A binder at this site on the GatB/YqeY domain-containing protein of a Candidatus Uhrbacteria bacterium had to cover a mostly helical surface where methionines, leucines and a tyrosine lie among charged side chains. Burying the greasy patches risked stranding the charges beside them. The outcomes below come from predicted interfaces, and neither they nor the structures were measured.

Target: MTLSEQIHADTVAAMKAKDAATTSALRMLKTAIGNAEIEARGSGKSFDDAAALAVVKHHAKKLVEAIAEYRSGGRGDLVTAAEGELKIIERYLPTAMPEDDIRKAIATVRARLGDAAQIGPLMGAVMKELKGQADGTVVRKWVEEALRA

Starting binder, with three helices and 82 residues: SKKLHYTKEEVEEITKEIKKELLKEIEKLQKEFKNKTAIRLAAERFANQKLFEGPGMETEEQLNIADKIFFPFSKIIERIVQ

Predicted starting complex, target first:
């Protein structure tokens, strides 16, 4: 089941449960994914689960940005709504992993593959070791740091 | 909800009414905020609230229809709040 299919199924379940907040949050997320998919097709690009996940991550960042603006404007009602949406969509995001756990995984993989391992194979193995539970951008940053040491 | 099924004409009229309300809400948000991301998300949430309150949302077919109605609103919001 693709990420988009899972989000759709969850939207249907929320609607049947009369959960207006979840239905609304997931419809907004589905629309963001649909827009990105159309844009990718128009540019001749494929659209897979990694692309869909990137849309979810971007939507979460937009919610965080909006919450700060609503709070600065004294709109507690908008803050509450946006925080609720963020919590709902976070179910599809990897759990944040402590920096030390990421560094330990890198060290473990390097011990297995050897210090001469190139960044591509090292990234692939590290992400597999972490079971996708860490942000690939953050992991790449620490992998690059490790290779410079 | 009072009504389980909507004709194409009824869906079009509900869409037209929601669009009118949405444009007013965007104007209000633009007066209140400068951050475009904040305005767009609030406008989209408003449109979804109106869709959830209006058309019957009891079947997967009705959900798919509401999704199709919402997609153009997302584009309108993006275009206006550039």
């Amino acid at each position: 089941m693709t990420l988009s299919e899972q989000i759709h199924a969850d939207t249907v379940a929320a609607m049947k449960a009369k959960d207006a907040a979840t239905t609304s949050a997931l419809r907004m997320l589905k629309t963001a994914i649909g827009n990105a998919e159309i844009e990718a097709r128009g540019s001749g690009k494929s659209f897979d689960d990694a692309a869909a996940l990137a849309v979810v991550k971007h939507h979460a960042k937009k919610l965080v940005e909006a919450i700060a603006e609503y709070r600065s404007g004294g709109r507690g009602d908008l803050v509450t709504a946006a925080e609720g949406e963020l919590k709902i969509i976070e179910r599809y995001l990897p759990t944040a992993m402590p920096e030390d756990d990421i560094r330990k995984a890198i060290a473990t993989v390097r011990a297995r593959l050897g210090d001469a391992a190139q960044i591509g194979p090292l990234m692939g193995a590290v992400m597999k070791e972490l079971k996708g539970q860490a942000d690939g951008t953050v992991v790449r940053k620490w992998v690059e740091e490790a290779l410079r040491a | 909800s009072k009504k389980l099924h909507y004709t194409k004409e009824e869906v079009e009229e509900i869409t037209k009414e929601i669009k009118k309300e949405l444009l007013k809400e965007i104007e209000k948000l633009q007066k209140e905020f400068k951050n475009k991301t904040a305005i767009r998300l609030a406008a989209e949430r408003f449109a979804n609230q109106k869709l959830f309150e209006g058309p019957g949302m009891e079947t997967e077919e009705q959900l798919n229809i509401a999704d199709k109605i919402f997609f153009p609103f997302s584009k309108i919001i993006e275009r206006i709040v550039q």

Each round made swaps in the incumbent, the best design so far. Round 1 swapped S to Q at position 1, which had no steady target contact, and M to I at position 57, a loop residue resting on target M15. Under these swaps, predicted binding was essentially unaffected. Binder Q1 stayed free and I57 still met M15, as a similarly hydrophobic side chain might.

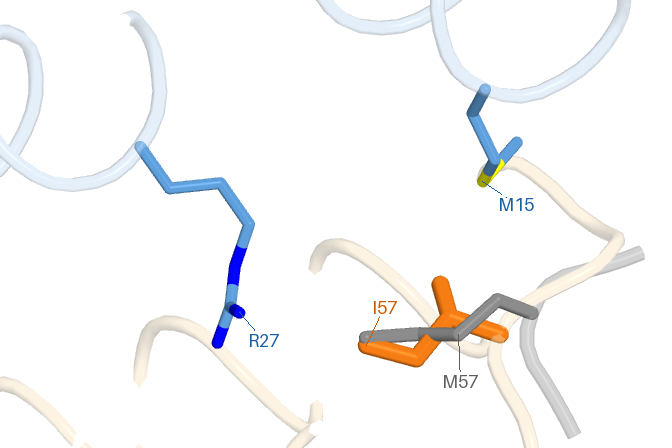
M to I at binder position 57 with target M15 and R27; in close-ups the old side chain is gray, the new one orange and the target's residues blue. In every panel, a dashed line is a polar contact in that particular model; a bond that most other predictions lack is treated as absent in the text.

Round 2 swapped E to Q at position 44, which lay against target M28, and E to D at position 60, which hydrogen-bonded to target H8 and touched V12. This binder roughly matched the incumbent in the model. Binder Q44 kept M28, while the shorter D60 lost its contacts, suggesting they contributed little.

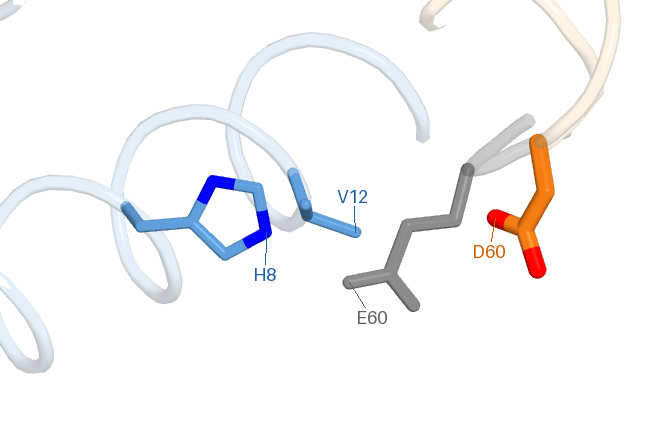
E to D at binder position 60, with target H8 and V12.

Round 3 swapped R to L at position 45 and F to Y at position 52, both in helix 2. The arginine had lain along target A81 and A82 and salt-bridged E85, and the phenylalanine had covered target A20 and T23. With both included, the binder was predicted to track the incumbent closely. Binder L45 only grazed the target and Y52 kept A20, so the salt bridge appeared dispensable.

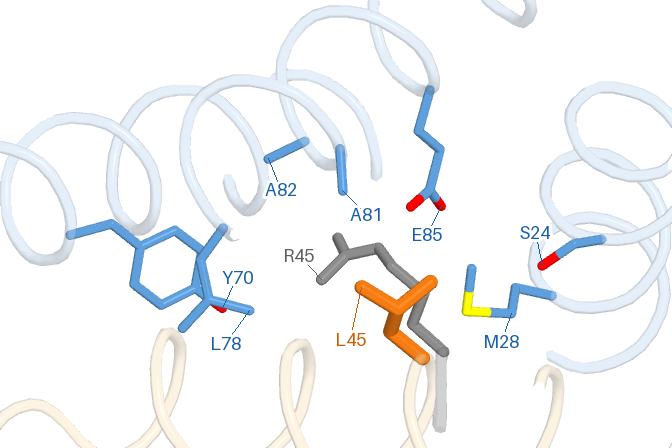
R to L at binder position 45, with target residues including A81, A82 and E85.

Round 4 swapped E to L at position 44, beside target M28, and F to H at position 70, where helix 3 met target R27, M28 and T31. In silico, affinity hardly moved. Binder L44 kept M28, and H70 stayed on R27 and M28 while hydrogen-bonding to T31. A polar ring apparently served about as well as a nonpolar one.

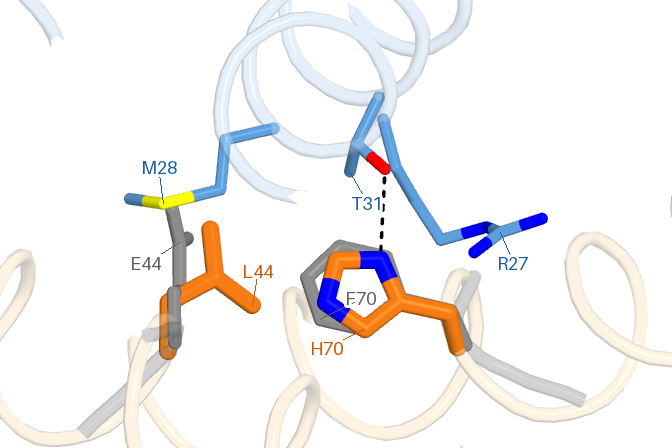
F to H at binder position 70 and E to L at 44, with target R27, M28 and T31.

Round 5 swapped F to L at position 52, over target A20 and T23, and L to E at position 63, against target T11, V12 and M15. Predicted binding held. Binder L52 kept both partners, and E63 left V12 but formed salt bridges with target R27 and K30. The new pairing may have offset the cost of bringing a charge into a greasy patch.

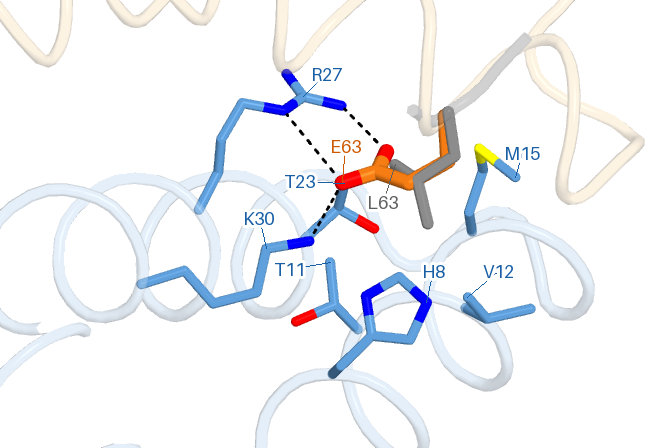
L to E at binder position 63, with target residues including V12, M15, R27 and K30.

Round 6 swapped F to V at position 52, again over target A20 and T23, and E to Y at position 58, which had salt-bridged target K18. Modelled binding was about the same. Binder V52 merely brushed target R27 and Y58 brushed M15, so neither original contact seemed essential.

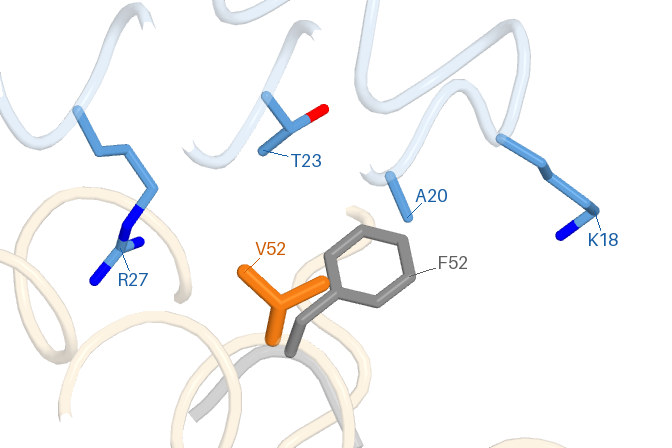
F to V at binder position 52, with target K18, A20, T23 and R27.

Round 7 swapped E to H at position 32, the salt-bridge partner of target R75, and N to D at position 48, which touched target S24 and hydrogen-bonded to R27. The variant came out level with the incumbent in predicted binding. Binder H32 hydrogen-bonded to the backbone of target G73, while D48 hydrogen-bonded to S24 and salt-bridged R27. The polar gains and losses plausibly cancelled.

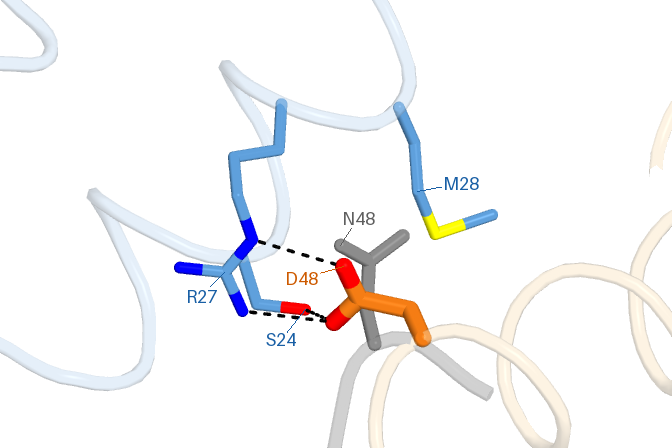
N to D at binder position 48, with target S24, R27 and M28.

Round 8 swapped N to H at position 35, which hydrogen-bonded to target E65 and touched E69, and L to D at position 41, which leaned on target K62 and L63. The binder was expected to keep pace with the incumbent. Binder H35 hydrogen-bonded to target E69 and D41 to target Y70, perhaps compensating for the lost leucine and for the acid's approach to target E85.

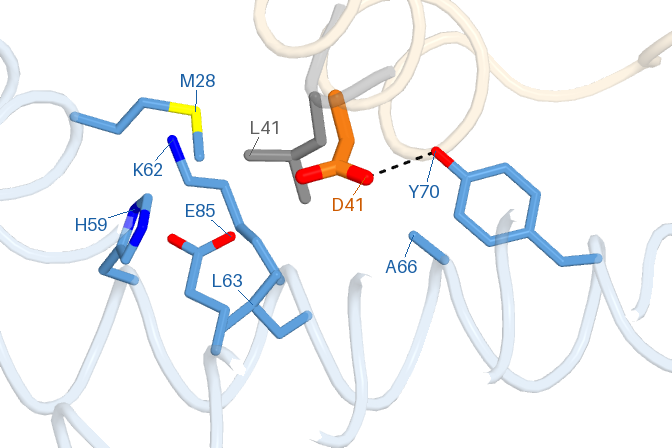
L to D at binder position 41, with target residues including K62, L63, Y70 and E85.

Round 9 swapped F to N at position 33, a loop residue nestled against target E69, Y70, R75 and L78, and N to Y at position 35, the partner of target E65 and E69. In silico, affinity fell sharply. The pose shifted, binder N33 had no steady contact, and Y35 touched E69 and hydrogen-bonded to target S72. Since histidine had been tolerated at 35, losing the phenyl ring was the likelier cause, though the bulky tyrosine could have contributed.

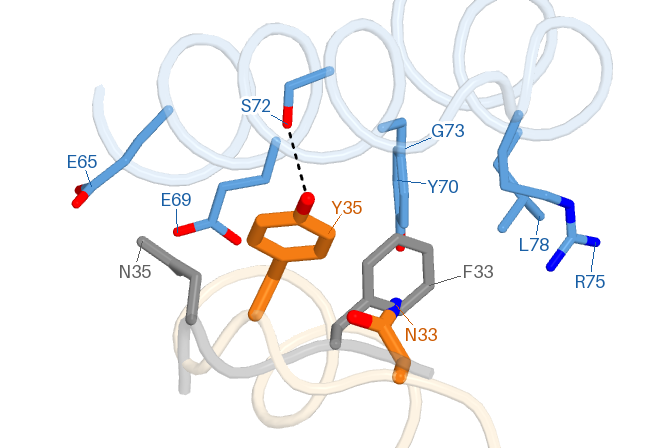
F to N at binder position 33 and N to Y at 35, with target residues including E69, Y70, R75 and L78.

Round 10 swapped M to Q at position 57, on target M15, and F to P at position 70, on target R27, M28 and T31. Computed binding held. Neither new residue kept a steady contact, and proline usually disrupts a helix, so the contacts did not explain this tolerance.

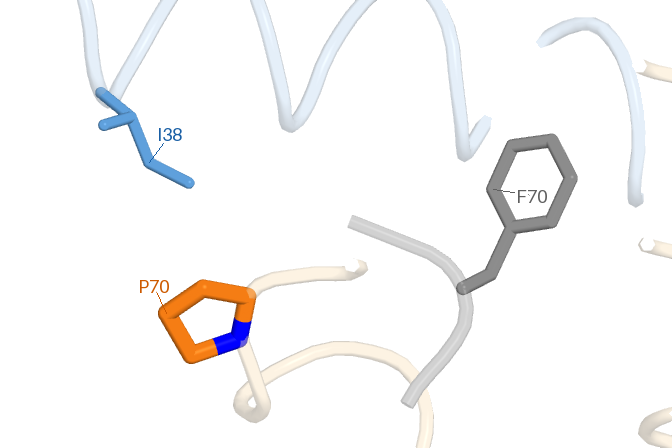
F to P at binder position 70 with target I38, the old binder laid onto the new pose.

Round 11 swapped K to Y at position 19, a helix 1 residue with no steady target contact, and F to I at position 52, over target A20 and T23. Under these swaps, predicted binding was better, and both were carried into the new incumbent. Binder Y19 remained off the target, I52 kept only A20, and binder F71 gained target T31. These small changes did not account for the improvement, and neither swap could be credited alone.

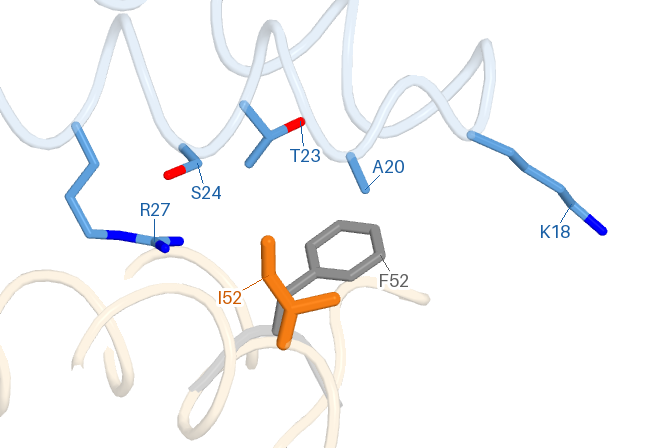
F to I at binder position 52, with target residues including A20 and T23.

Round 12 swapped N to Q at position 48, which touched target S24 and hydrogen-bonded to R27, and E to R at position 60, beside target V12. This binder underperformed the incumbent in the model. Binder Q48 lost the hydrogen bond, R60 came close to the like charge of target K16, and binder L63 slipped off target T11 and V12. Aspartate had been tolerated at both positions, so extra length at 48 or positive charge at 60 could have been responsible.

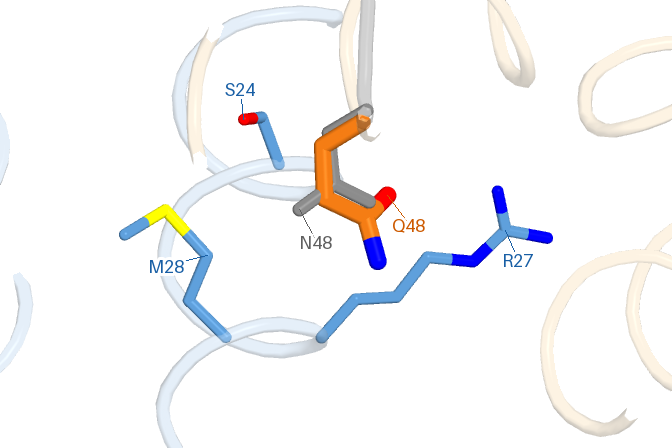
N to Q at binder position 48, with target S24, R27 and M28.

Round 13 swapped P to F at position 55, which had no steady target contact, and F to Y at position 70, on target R27, M28 and T31. With both included, the binder was predicted to outbind the incumbent, and it took over. Binder Y70 kept the same partners and F55 stayed off the target, but nearby M57 gained target D19. Removing a proline at the end of helix 2 may have resettled the following loop.

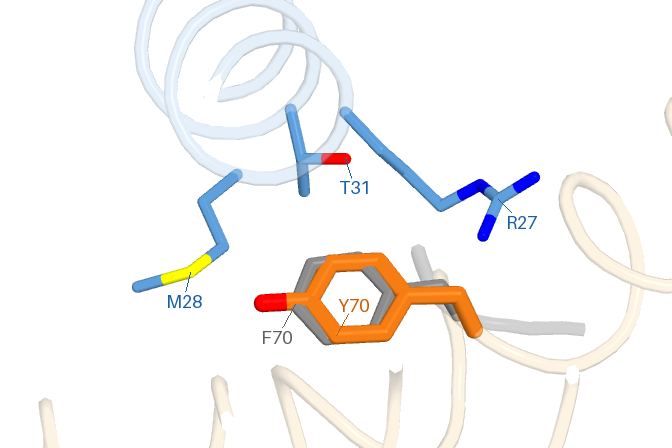
F to Y at binder position 70, with target R27, M28 and T31.

Round 14 swapped M to F at position 57, which now spanned target M15, K18, D19 and A20, and Y to F at position 70, on target R27, M28 and T31. In silico, affinity was little altered. Binder F57 added target T23 and F70 kept its partners, hinting that the tyrosine's hydroxyl mattered little.

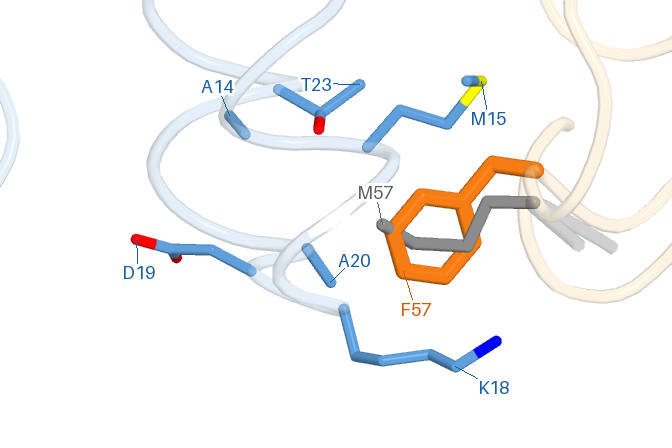
M to F at binder position 57, with target residues including M15, K18, D19, A20 and T23.

Round 15 swapped F to V at position 33, against target E69, Y70, R75 and L78, and E to V at position 44, on target M28. Predicted binding worsened. Binder V44 kept M28, but V33 reached only target Y70, and binder N35 lost its hydrogen bond to target E65. Position 44 had accepted glutamine and leucine, so suspicion again fell on losing the ring, although valine's poor fit to helices may also have counted at 44.

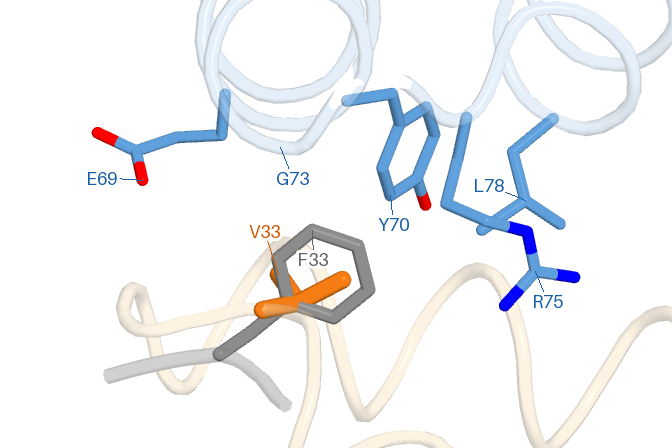
F to V at binder position 33, with target E69, Y70, G73, R75 and L78.

Round 16 swapped A to V at position 38, which sat against target A66, E69 and Y70, and D to L at position 67, which salt-bridged target R27 and K30. Under these swaps, modelled binding was worse. Binder V38 kept its partners, though binder F33 lost target E69, and L67 touched R27 without either salt bridge. Crowding at 38, the loss of the acid, or both could explain the decline.

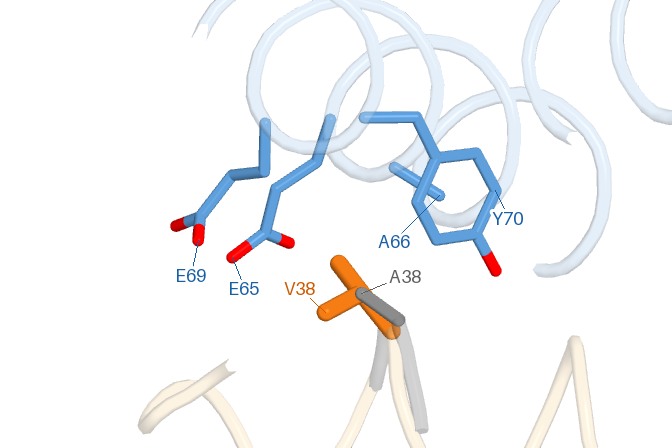
A to V at binder position 38, with target E65, A66, E69 and Y70.

Round 17 swapped I to D at position 52, on target A20, and D to E at position 67, paired with target R27 and K30. The variant matched the incumbent in predicted binding. Binder E67 kept the salt bridge to K30 while D52 took over the one to R27, which suggested that pairing these charges mattered more than which acid did it.

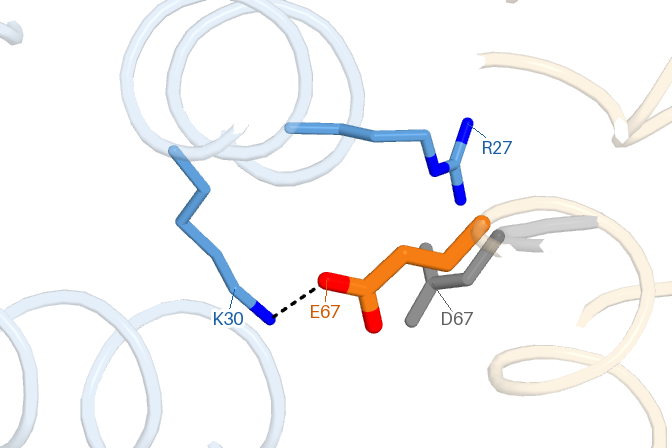
D to E at binder position 67, with target R27 and K30.

Round 18 swapped A to G at position 66, which only skimmed target R27, and Y to F at position 70, on target R27, M28 and T31. The binder was expected to stay level with the incumbent. Both positions kept their contacts. This further neutral return to phenylalanine pointed toward position 55 as the source of the gain in round 13, although every comparison included another swap.

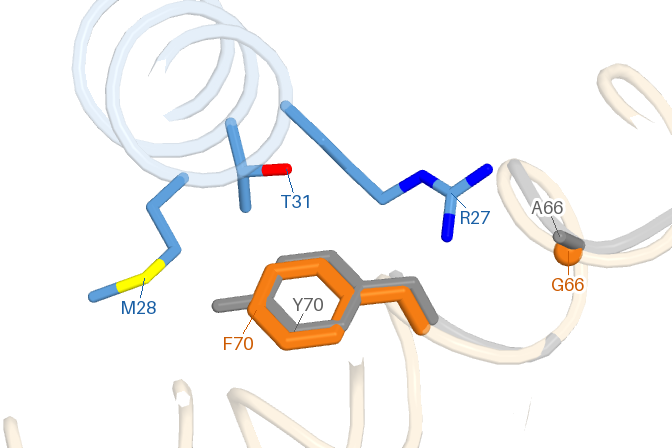
Y to F at binder position 70 and A to G at 66, with target R27, M28 and T31.

The best design was the one from round 13, carrying K to Y at position 19, F to I at 52, P to F at 55 and F to Y at 70. Its interface was modelled with confidence, and it was predicted to bind far better than the start.

Final binder: SKKLHYTKEEVEEITKEIYKELLKEIEKLQKEFKNKTAIRLAAERFANQKLIEGFGMETEEQLNIADKIYFPFSKIIERIVQ

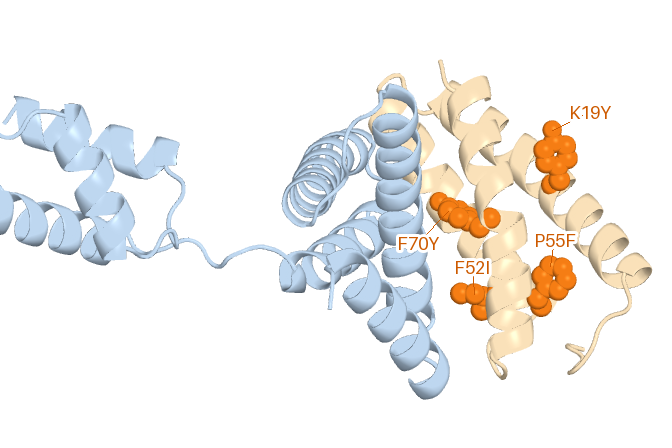
The whole final complex, with the target pale blue, the binder pale orange and side chains that differ from the start as orange spheres.

The predictions favored a large aromatic residue at binder position 33, against target E69, Y70, R75 and L78, with a small alanine nearby at 38. They also favored acid within reach of target R27 and K30, supplied by binder D67, and a short polar residue, N or D, at binder 48. Binder positions 44, 52, 57 and 70 touched the target but accepted varied chemistry, and the salt bridges from binder 32, 45 and 58 appeared expendable. Binder Y19 and F55 each arrived with a predicted gain despite making no steady contact, so any benefit was probably indirect.

The swaps to avoid were those that shrank binder 33, enlarged 38 or 48, stripped the acid from 67, or put a positive charge at 60 near target K16. Because every swap was tested in a pair, each of these preferences remained an inference.